The target is the bacterial protein YukD.

Target sequence: MEDSEKVIVNFVNENNGKRHELEIPLNITAKALVTALNKAYNLQIDEANENECYMACEQPIAFLKGNRVLEDFGVRNGSTIIFGRK

Starting nanobody, numbered sequentially along the chain: EVQLVESGGGLVQPGGSLRLSCAASGFSLGSTYAIGWVRRAPGKGEELVARIFPKYGITSYADSVKGRFTISADISKNTAYLQMNSLRVEDTAVYYCARSKFFGDYGGLDADYWGQGTLVTVSS

The two are predicted to dock like this:
Amino acid sequence: MEDSEKVIVNFVNENNGKRHELEIPLNITAKALVTALNKAYNLQIDEANENECYMACEQPIAFLKGNRVLEDFGVRNGSTIIFGRK
Amino acid sequence: EVQLVESGGGLVQPGGSLRLSCAASGFSLGSTYAIGWVRRAPGKGEELVARIFPKYGITSYADSVKGRFTISADISKNTAYLQMNSLRVEDTAVYYCARSKFFGDYGGLDADYWGQGTLVTVSS
Repeated sequence: MEDSEKVIVNFVNENNGKRHELEIPLNITAKALVTALNKAYNLQIDEANENECYMACEQPIAFLKGNRVLEDFGVRNGSTIIFGRK
Repeated sequence: EVQLVESGGGLVQPGGSLRLSCAASGFSLGSTYAIGWVRRAPGKGEELVARIFPKYGITSYADSVKGRFTISADISKNTAYLQMNSLRVEDTAVYYCARSKFFGDYGGLDADYWGQGTLVTVSS
């Protein structure tokens, strides 16, 4: 788990309009990323609720959820990860 | 008892490099806390320069240090690091390691534990 590739992404919280540039490893699962951001930014996502435990992604267009790793979704430098679609 | 002990500060010429360490005890860096480096210079307020969420390997940086500083953690050694490259005179400050519940805690004021600080002086 030590030599994972990291990429630079933008995390956008549409509920408060804030944007954060983050470096994230590609070898974590989408669920781990959602859980990490939920904790890191106090987003108050109910992690047991499958209808809430996801985030949208652009470049590529995807819904990040579940147990596949971010690399398999195609997350890459410049991807945007979005919480709070309104 | 939670403790954070910084080391690695010193005097360096502009363009030089330093590596700061933050040895944690009383909790695991593999837990759900974030670790941040905050610096204070005379006549300036606090600046959060870098953060890491060690459990997940997620990091972020202040614009003033992007591309020059790298934060990392070694969970097996329970230690966080700040690699500072291409140092400038304006990087001169006391650097503090801090623990926080939330990654979005700018300035480290909501941090629950702080280290003693380590002085970095960048001078020609």

All structures and effects on binding described here are computed, and none has been measured.

What does T59H do in the binder's CDR2, where threonine makes a backbone-to-backbone hydrogen bond with target E23? Computed binding goes down. Histidine keeps that bond, adds another to E23 and lies against target K6 and E23, but binder F103 loses touch with target L22. The ring may be awkward to accommodate here.

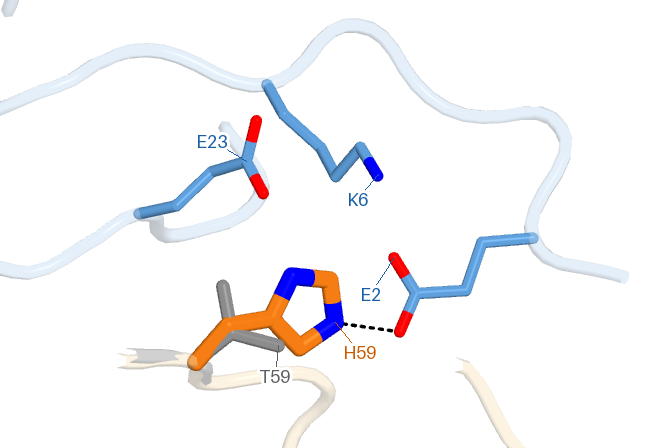
T59H near target E2, K6 and E23, with the old side chain gray, the new one orange and target residues blue. These views use one predicted model apiece and draw its polar contacts as dashes; the description keeps to bonds found in a majority of the models.

How does T32D fare in CDR1, where threonine rests against target K39? It is a predicted gain and becomes the parent, the design on which further changes are made. Aspartate keeps the contact and forms a salt bridge with K39, so complementary charge is the likely reason. Nearby, binder Y56 trades target A32 for T35 and K39.

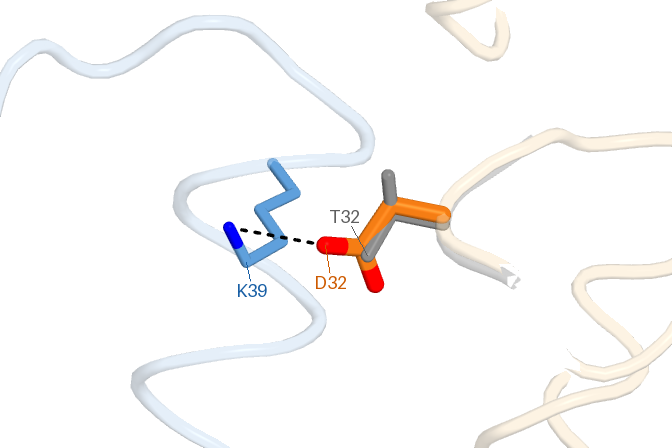
T32D beside target K39.

What follows from G104D in CDR3, where glycine only grazes target A40 and Y41? The ranking hardly moves, and the parent stays. Aspartate settles against Y41 while binder Y56 loses target K39, shifts that may offset each other.

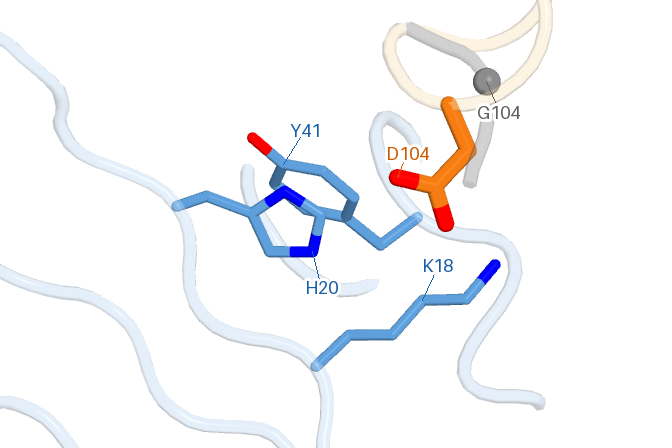
G104D with target K18, H20 and Y41.

What if G104D comes with Y106W, replacing a CDR3 tyrosine that just brushes target K18? The pair ranks better, and both changes are carried forward. D104 again meets target Y41, and binder S60 gains a hydrogen bond to the backbone of target E21. Since G104D alone was neutral, tryptophan seems to matter, by itself or in combination. It has no lasting target contact, however, so how it helps is unclear.

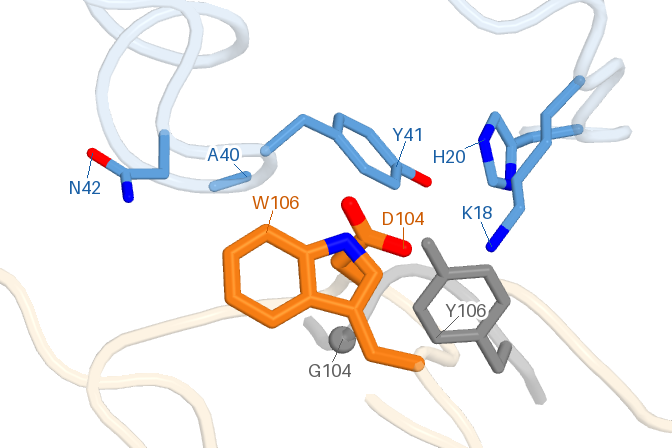
G104D and Y106W with target K18, H20, A40, Y41 and N42.

Does it matter if I58V shortens the CDR2 side chain lying against target L22 and I24? Predicted binding stays level, and isoleucine is retained. Valine reaches the same hydrophobic residues, which suggests the extra carbon is dispensable.

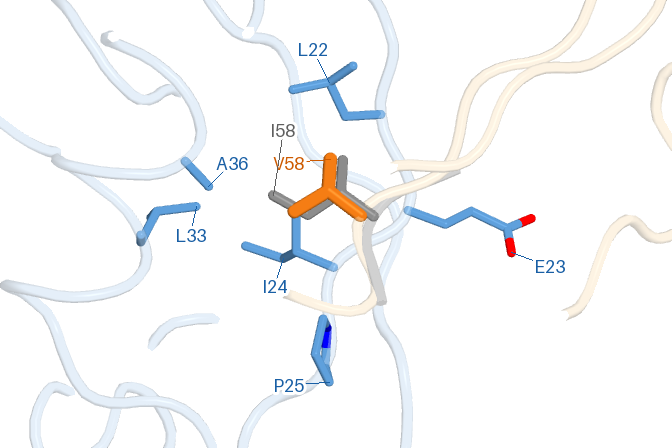
I58V among target L22, E23, I24, P25, L33 and A36.

Binder F103 nestles against target L22, A40 and Y41, while W106 has no stable partner, so what comes of F103M with W106F? This round ties with the parent, and neither change is kept. Methionine loses L22 but holds A40, Y41 and the backbone hydrogen bond to A40, and F106 stays off the target. A flexible hydrophobic chain can apparently stand in for the ring, though new contacts from binder Y56 to target K39 and binder D104 to target H20 may compensate.

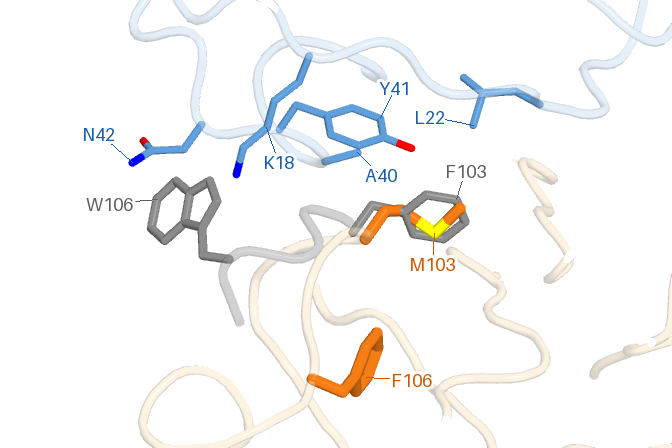
F103M and W106F with target K18, L22, A40, Y41 and N42.

How about T59Y with F102Y, given that the parent's T59 hydrogen-bonds to target E23 and its CDR3 residue F102 touches target A40 and N42? The result is a much poorer predicted binder. Y102 keeps the old contacts, and Y59 leans on target K6 and E23 but keeps only the backbone bond. Binder G57 loses its backbone hydrogen bond to K6, and binder D63 nears the like-charged target E21. The ring at 59 is a plausible cause, though this round cannot separate the changes.

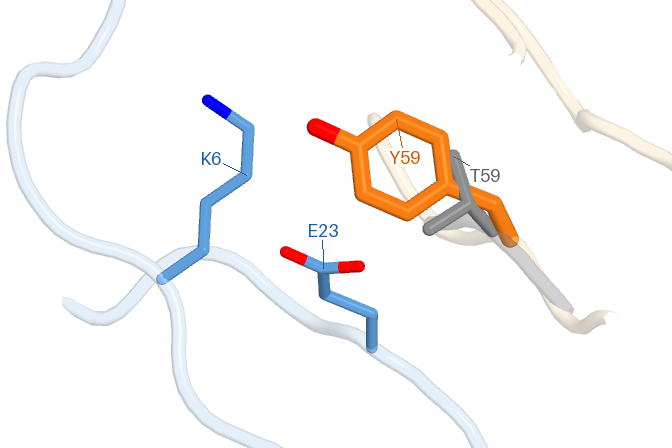
T59Y beside target K6 and E23.

What does G107S do at a CDR3 position with no persistent target contact? It leaves computed binding about where it was and is not adopted. Serine finds no partner on the target either, which probably accounts for the tie.

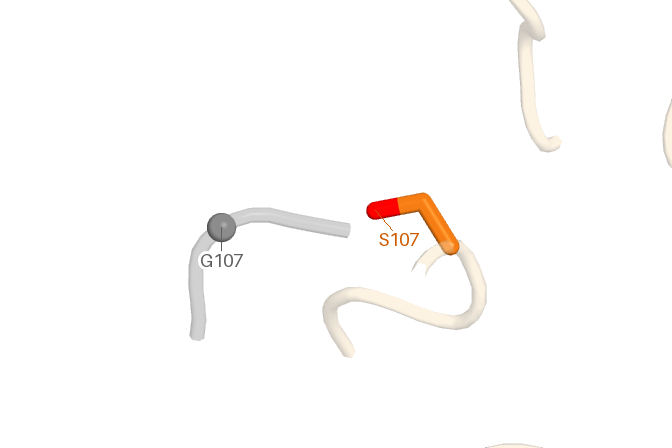
G107S, with the old binder laid onto the new pose and no target residue close enough to draw.

What happens when T59F alone replaces the threonine bonded to target E23? A large predicted loss follows. Phenylalanine presses against target K6 and E23 and preserves the backbone pairing, but threonine's additional bond to E23 disappears, as do those from binder G57 to K6 and binder S60 to target E21. Together with histidine and tyrosine, this suggests that rings at 59 disturb the surrounding fit.

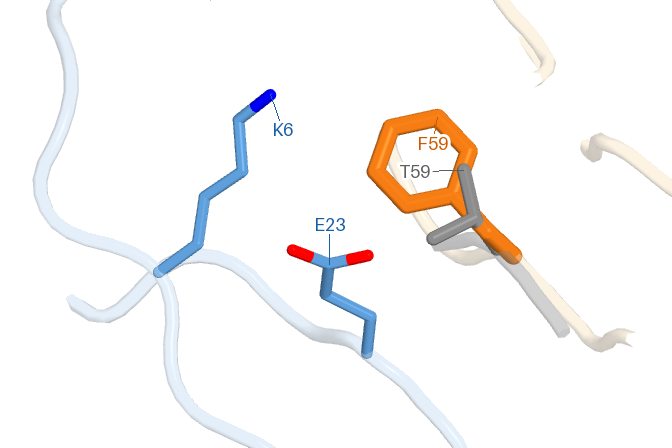
T59F beside target K6 and E23.

Does D105Y make a difference in CDR3, where aspartate has no regular contact with the target? The design ranks about the same, so aspartate stays. Tyrosine also fails to engage the target, which may be why such different chemistry is tolerated.

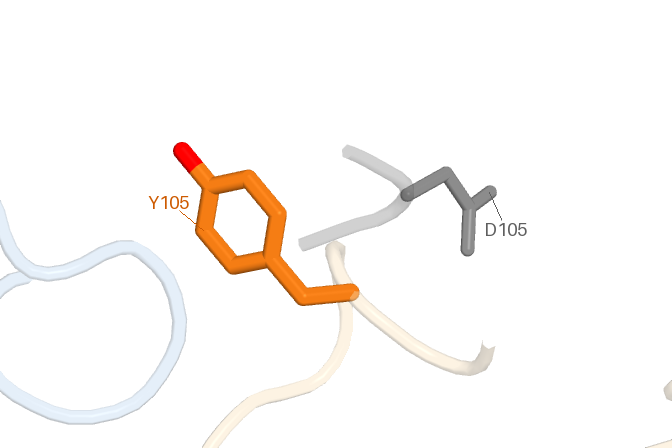
D105Y, with no target residue near enough to show.

How does F103I fare where phenylalanine meets target L22, A40 and Y41? Computed binding drops sharply. Isoleucine holds A40 and its backbone bond but loses L22 and Y41, and binder S60 loses its bond to target E21. The methionine variant gave up L22 without a net penalty, so the likelier trouble is a shorter, branched side chain that cannot reach Y41.

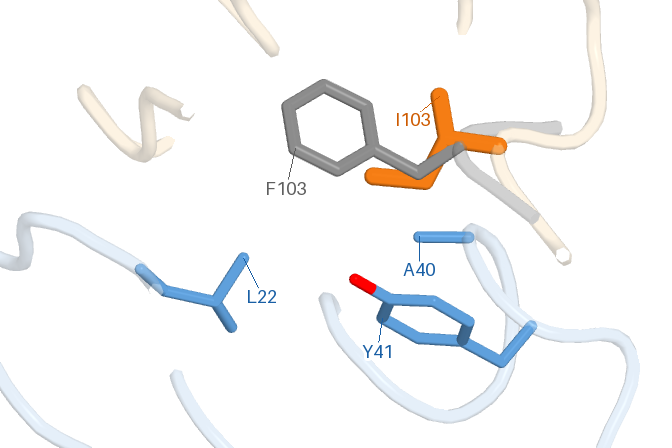
F103I with target L22, A40 and Y41.

And what of F103V, at that same patch of target L22, A40 and Y41? It too ranks far worse than the parent. Valine retains only the backbone bond to A40, binder D104 comes away from Y41, and the S60 bond is again lost. Backbone pairing seems insufficient without a side chain long enough to fill the site.

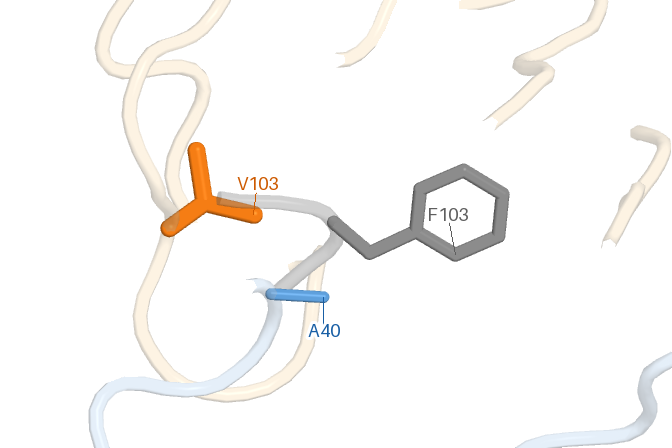
F103V near target A40, with the old binder laid onto the new pose.

What does A34I bring to CDR1, where alanine makes no sustained contact with the target? It gives a large predicted gain and becomes the parent. Isoleucine reaches target A40, and binder Y56 regains target A32. The larger hydrophobic side chain probably fills space that alanine left empty.

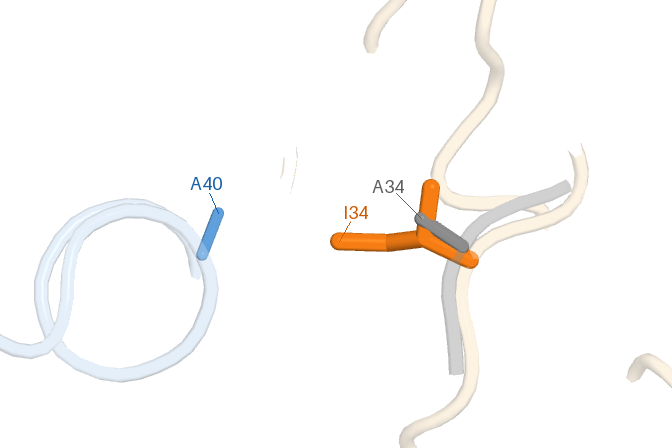
A34I beside target A40.

What is the effect of K101L in CDR3, where lysine only skims target K39 and A40? Predicted binding is essentially unchanged, and lysine remains. Leucine is just as marginal a contact, so removing the positive charge presumably relieves little repulsion from K39.

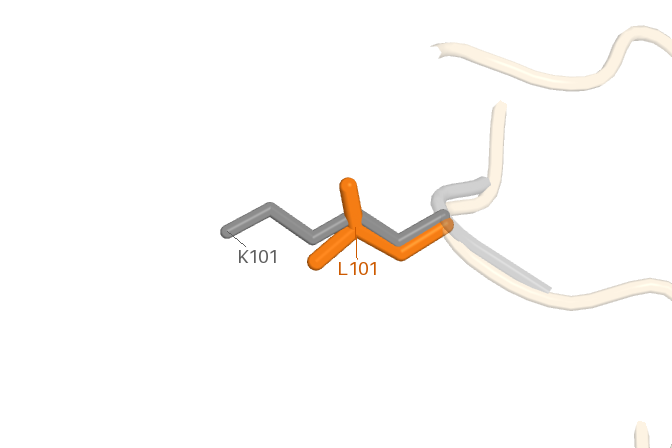
K101L, with no target residue within drawing distance.

How does T59I compare with the threonine whose backbone pairs with target E23? The two rank about equally, and the parent is kept. Isoleucine preserves the pairing and rests against E23, while binder Y56 gains a hydrogen bond to target K39 and binder D104 loses target Y41. Like threonine, isoleucine branches close to the backbone, a shape that may suit this strand pairing better than a ring.

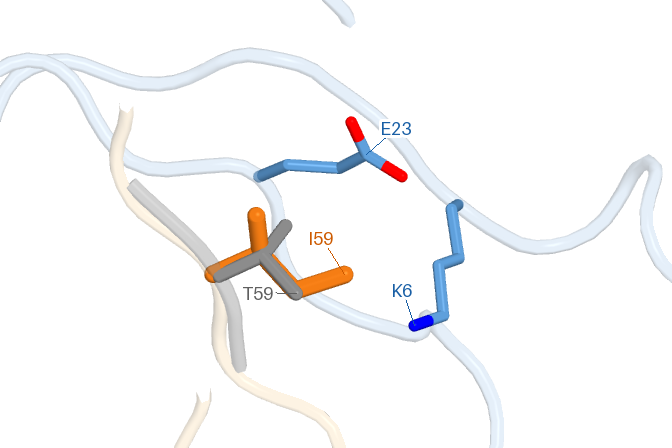
T59I beside target K6 and E23.

What happens with F53D, replacing the CDR2 ring that covers target A36, K39 and A40? Computed binding falls steeply. Aspartate makes only glancing contact with A36, and binder I34 loses A40. No salt bridge forms with K39, so the change likely strips hydrophobic cover from the helix and offers nothing in return.

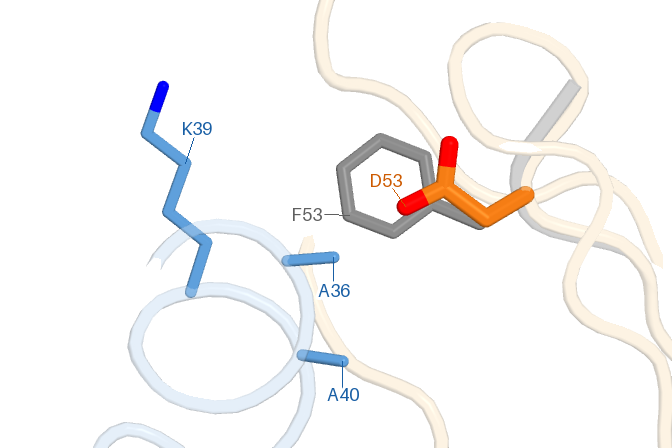
F53D with target A36, K39 and A40.

What if that same ring gains a hydroxyl through F53Y, while Y56F removes one from its CDR2 neighbor on target A32 and A36? The pair makes a poorer predicted binder and is dropped. F56 keeps those contacts, while Y53 holds target A36 and A40 but loses K39. That loss may outweigh the easing of a like-charge approach between binder K55 and K39, although neither change is tested alone.

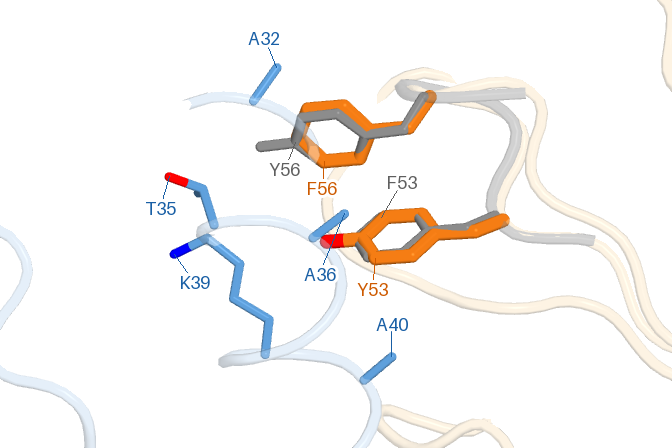
F53Y and Y56F with target A32, T35, A36, K39 and A40.

The best design overall carries T32D, A34I, G104D and Y106W. It is a far better predicted binder than the starting nanobody, and its interface is modelled with confidence.

Final sequence: EVQLVESGGGLVQPGGSLRLSCAASGFSLGSDYIIGWVRRAPGKGEELVARIFPKYGITSYADSVKGRFTISADISKNTAYLQMNSLRVEDTAVYYCARSKFFDDWGGLDADYWGQGTLVTVSS

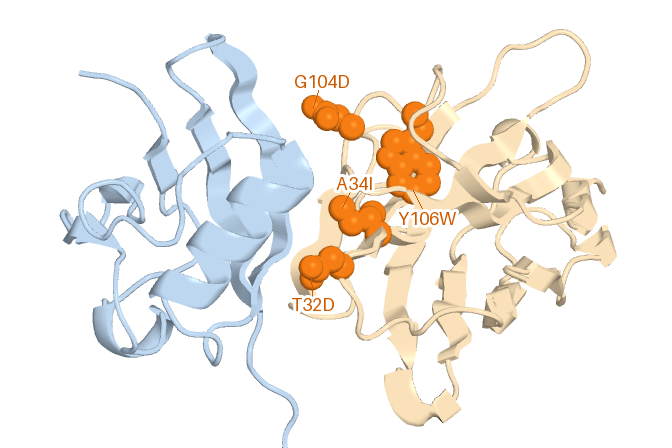
The whole final complex, with the target pale blue, the binder pale orange and side chains that differ from the start as orange spheres.

The predictions favor a binder that covers YukD's helix around A36 and A40 with hydrophobic side chains, namely isoleucine at 34 and phenylalanine at 53, flanked by rings at 56 and 102. Aspartate at binder 32 complements target K39. Binder 103 needs a hydrophobic side chain that reaches target Y41, either phenylalanine or possibly methionine, while its backbone bonds to target A40. Binder D104 and W106 are favored together, for reasons the contacts leave open.

Along the target strand from E21 to I24, the modelled interface relies on backbone pairing at binder 59, with threonine or isoleucine there and isoleucine or valine at 58. Binder S60 and framework K66 both engage target E21. The choices to avoid, on these predictions, are rings at binder 59, short branched side chains at 103, aspartate at 53, and F53Y combined with Y56F.